Designing a nanobody against the antitoxin HicB

This site on the antitoxin HicB posed a mixed chemical problem. Its hydrophobic side chains lay among acidic residues, serines and exposed loop backbone, so a binder had to cover nonpolar surface while satisfying the polar groups it took away from water.

Target sequence: MNVRHHTYRIIWSREDGEYVGLCAEFPSLSWLHGNQAKALAGIVRVVGETVSDMEAHGEAPPEPMSAKSYSGKFQVRTPPERHKALAMQATEQGVSINRYVTDKLCA

Starting nanobody: QWQLVESGGGLVQAGGSLRLSCTASGFTSSISQMGWYRQTAGNEREWVAFILESGLPFYADSVKGRFTISRDNAKNTVYLQMNSLKPEDTAVYYCAAREESRPSHSWGQGTPVTVSS

Residues are numbered sequentially along each chain, not by an antibody scheme. All structures and changes in binding were computational predictions, not laboratory measurements. Each variant was made from, and compared with, the parent sequence, meaning the best design up to that point.

S32Q, in CDR1, was predicted to weaken binding. The serine had rested against target S28 and hydrogen-bonded to its backbone. Glutamine may have been too long for that arrangement, but it could not be placed reliably, so its contacts were unknown.

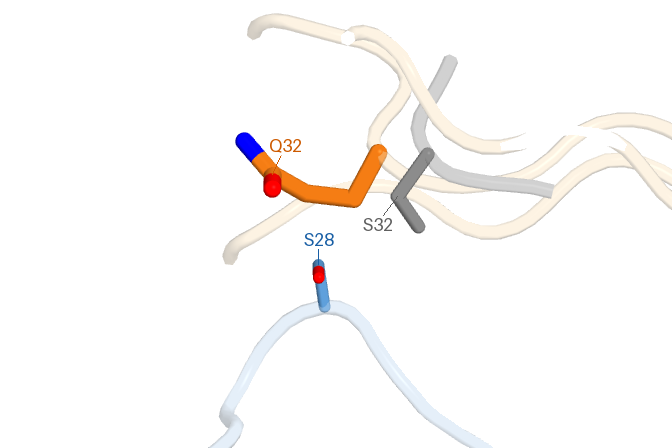
S32Q beside target S28, with the old side chain in gray, the new one in orange and the target in blue. Dashes in these pictures mark polar contacts in a single prediction; the text follows the consensus of the predictions, so the two can differ.

The CDR3 mutation R98S ranked lower. Arginine had hydrogen-bonded to the backbone of target P27 and S28 and leaned on S30 in the same loop. No dependable pose emerged for the variant, though serine presumably lacked the reach to do the same.

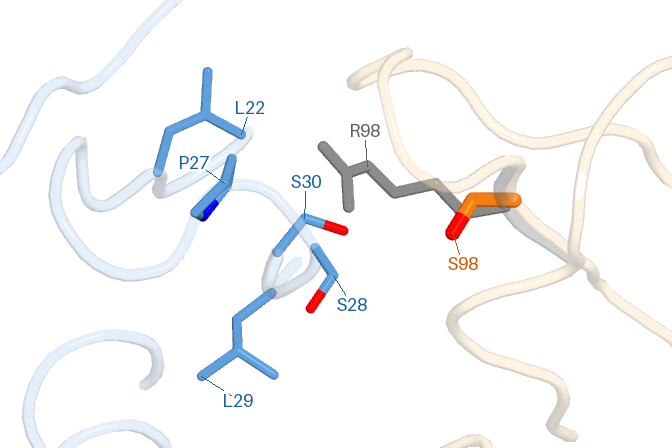
R98S with target L22, P27, S28, L29 and S30.

H105F, also in CDR3, was predicted to be deleterious. Histidine had packed against target D16 and L32, with side-chain hydrogen bonds to D16 and S30. A phenyl ring cannot make such bonds, a plausible cause, although the variant's pose was uncertain.

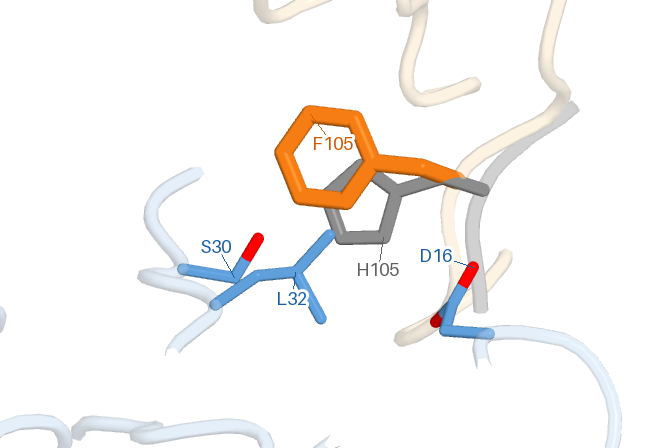
H105F with target D16, S30 and L32.

E99D was predicted to boost binding and entered the parent sequence. Neither acid at this CDR3 position touched the target consistently. Elsewhere, binder S32 lost its bond to the target S28 backbone, and binder Q33 its packing on target L29 and S30. The contacts did not explain the gain.

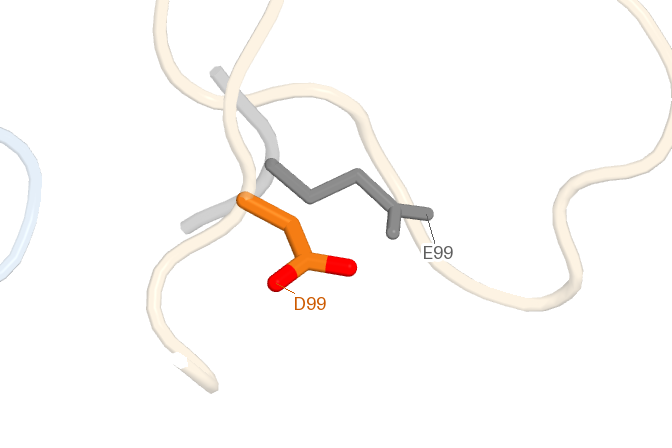
E99D, with no target residue near enough to draw.

R98A ranked far lower than the new parent sequence. It removed the side chain that had bonded to the backbone of target P27 and lain against S30. The model offered no trustworthy pose, but a methyl group was unlikely to replace either interaction.

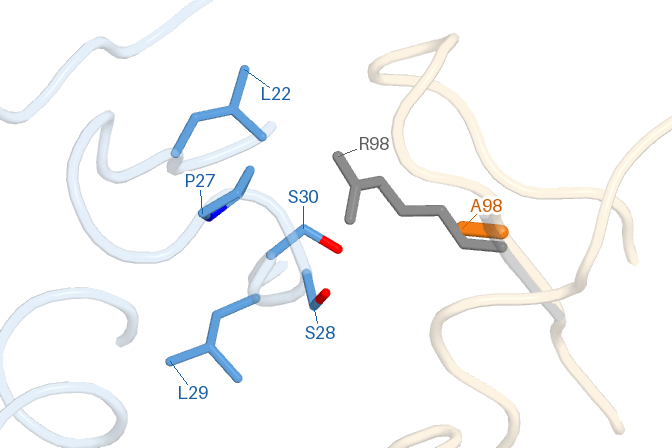
R98A with target L22, P27, S28, L29 and S30.

In CDR2, F58S was predicted to diminish binding. The ring had covered V46 and E49 on the target helix. Serine instead hydrogen-bonded to E49, and the backbone of binder Y59 gained a bond to target R45, but these apparently did not repay the lost packing.

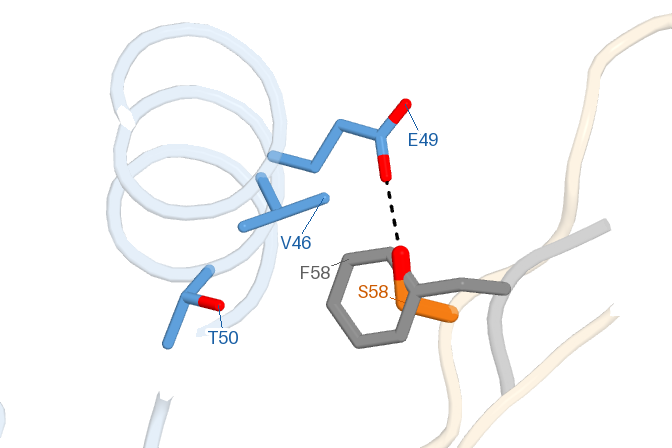
F58S with target V46, E49 and T50.

P103V, in CDR3, was predicted to strengthen binding and was carried forward. Proline had touched only target I11, whereas valine reached I11, V20 and L22, and binder H105 also settled against target V20. The branched side chain seemed a better match for this hydrophobic patch on the strands.

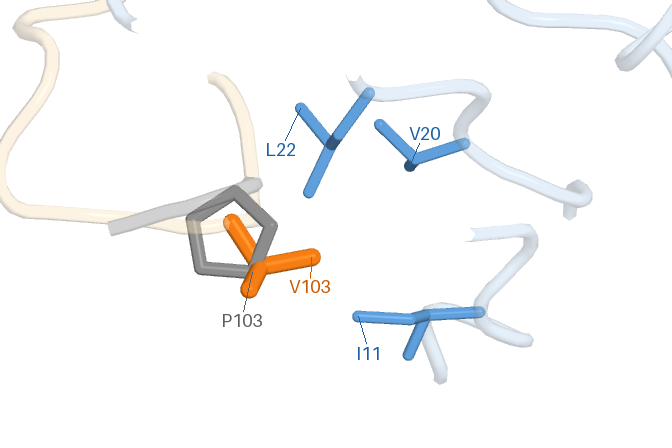
P103V with target I11, V20 and L22.

F58Y was predicted to be neutral and was not kept. Tyrosine retained the packing on target V46 and E49, added L29 and hydrogen-bonded to T50. Nearby contacts were reshuffled, with binder F50 trading target W31 for L29 and binder L56 leaving target T50, so gains and losses may have cancelled.

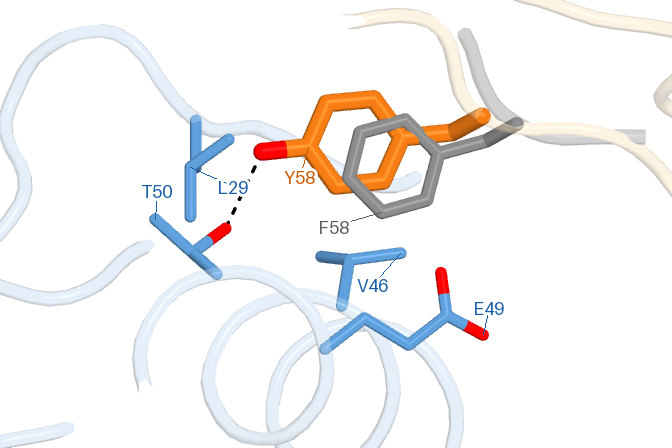
F58Y with target L29, V46, E49 and T50.

With R98L, predicted binding weakened sharply. Leucine only grazed target S30 and L32 and could not bond to the P27 backbone. Binder R45 also lost its salt bridge to target E18 and its bond to the D16 backbone. Nonpolar bulk seemed no substitute for arginine's long reach and polar tip.

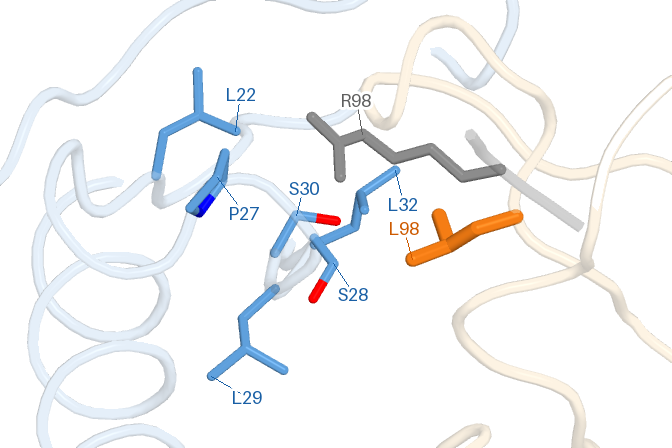
R98L with target L22, P27, S28, L29, S30 and L32.

F50V, in CDR2, ranked higher and joined the parent sequence. Valine kept the contact with target W31 but gave up V46, while binder F58 gained packing on W31. Binder L56 shifted from target T50 and D53 to E49, and binder R98 lost its bond to target P27. The smaller residue may have made room for the F58 ring to meet the tryptophan.

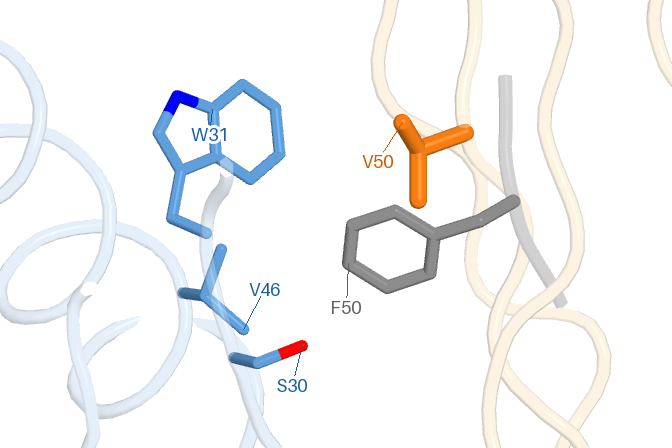
F50V with target S30, W31 and V46.

Q33I, in CDR1, left the ranking essentially unchanged and was not adopted. Glutamine had hydrogen-bonded to the backbone and side chain of target S30, which isoleucine merely brushed, and binder V103 lost touch with target L22. Those bonds perhaps gained little over bonds to water.

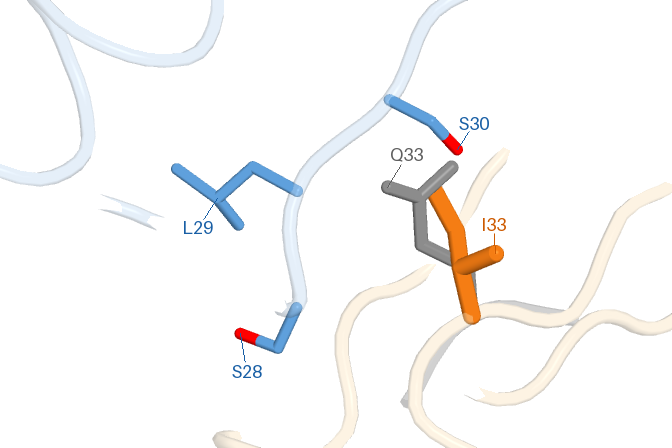
Q33I with target S28, L29 and S30.

The CDR2 mutation L56Y was predicted to be strongly deleterious. Leucine had lain against target E49, whereas tyrosine sat on D53, a helical turn away. Binder R98 and H105 actually gained hydrogen bonds, so the contacts did not readily account for so large a drop.

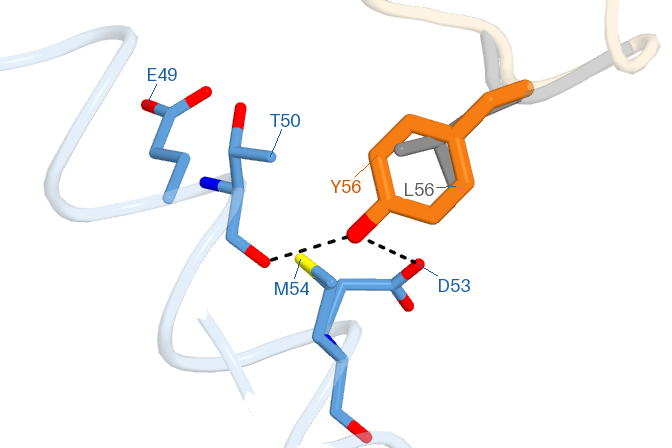
L56Y with target E49, T50, D53 and M54, the old binder laid onto the new pose.

F58L was predicted to diminish binding greatly. Leucine still met target V46 and E49, but both it and binder V50 were out of contact with target W31. New hydrogen bonds from binder Y59 and R98 did not compensate, which suggested that the broad aromatic ring mattered beyond simple hydrophobicity.

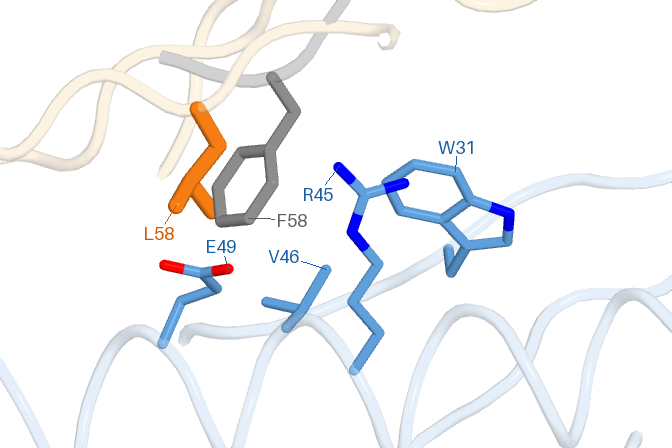
F58L with target W31, R45, V46 and E49.

L52T, in CDR2, ranked about level with the parent sequence, which was retained. Threonine held on to target L29 but not V46. Binder S32 lost its bond to target S28 while binder R98 regained one to target P27, apparently an even exchange overall.

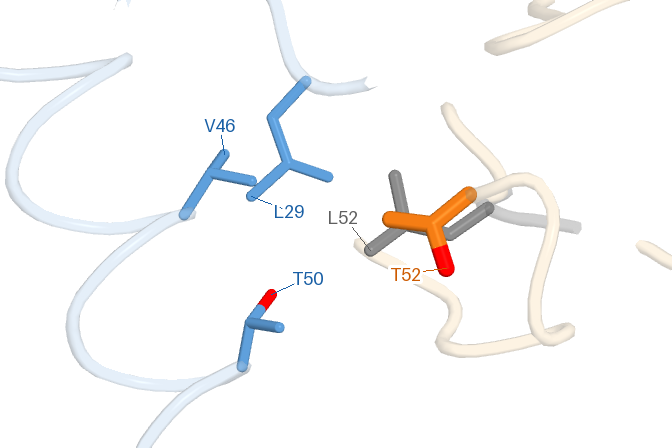
L52T with target L29, V46 and T50.

V103Y was predicted to weaken binding. Tyrosine kept target I11 and L22 but exchanged V20 for the polar S13. Although binder R98 gained bonds to the target's loop backbone, the large ring probably fitted the strand patch less well than compact valine.

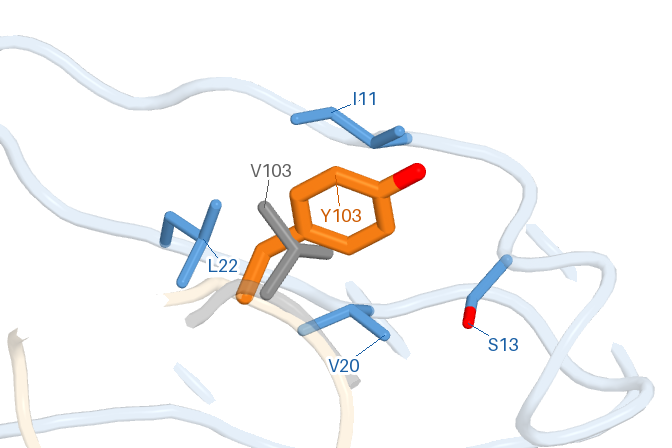
V103Y with target I11, S13, V20 and L22.

F58N ranked far lower. Asparagine hydrogen-bonded to target T50 but surrendered the packing on W31, V46 and E49. Binder V50 and L56 lost their packing too, and binder D61 came near the like-charged target E49. As with serine, a polar contact seemed a poor return for the ring.

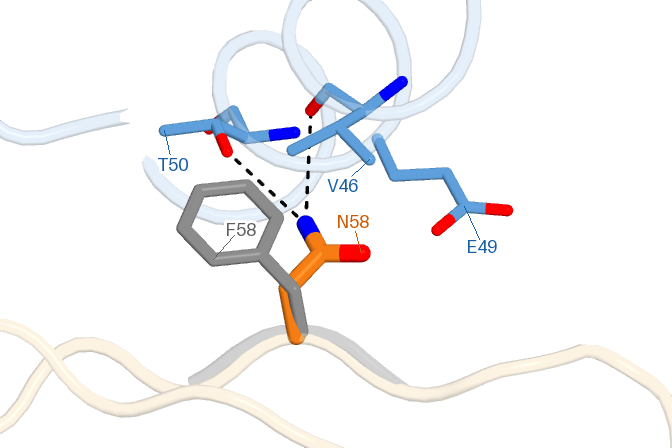
F58N with target V46, E49 and T50, the old binder laid onto the new pose.

The best design overall was F50V/E99D/P103V, which ranked far higher than the starting nanobody and had a confidently predicted interface.

Final sequence: QWQLVESGGGLVQAGGSLRLSCTASGFTSSISQMGWYRQTAGNEREWVAVILESGLPFYADSVKGRFTISRDNAKNTVYLQMNSLKPEDTAVYYCAARDESRVSHSWGQGTPVTVSS

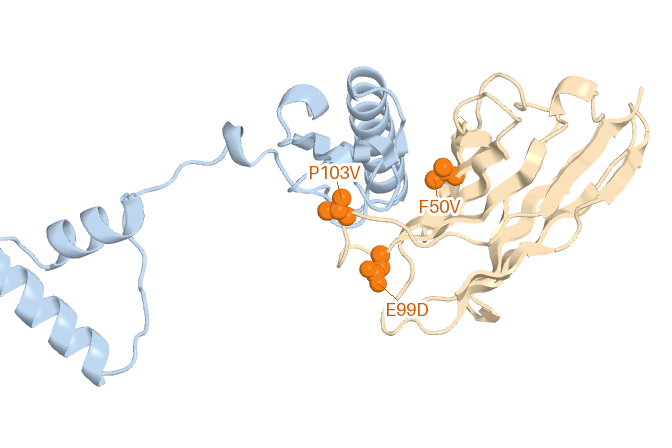
The final complex, with the target in pale blue, the binder in pale orange and the side chains of F50V/E99D/P103V as orange spheres.

Taken together, the predictions favored well-fitted nonpolar side chains alongside polar anchors. On the binder, position 58 called for an aromatic ring against the target helix, with phenylalanine and tyrosine ranking alike. Valine was preferred to phenylalanine at 50, beside target W31, and to proline or tyrosine at 103, over target I11, V20 and L22. The target's loops were best served by binder R98 near target S30, binder H105 at target D16 and the small binder S32 at target S28. Aspartate was favored at binder position 99 for no visible reason, while positions 33 and 52 tolerated the mutations tried. Framework residues Y37, R45, W47 and W107 also lined the interface but were never varied. The predictions argued against replacing binder R98, removing the ring at 58, or placing glutamine at 32, phenylalanine at 105 or tyrosine at 56 or 103.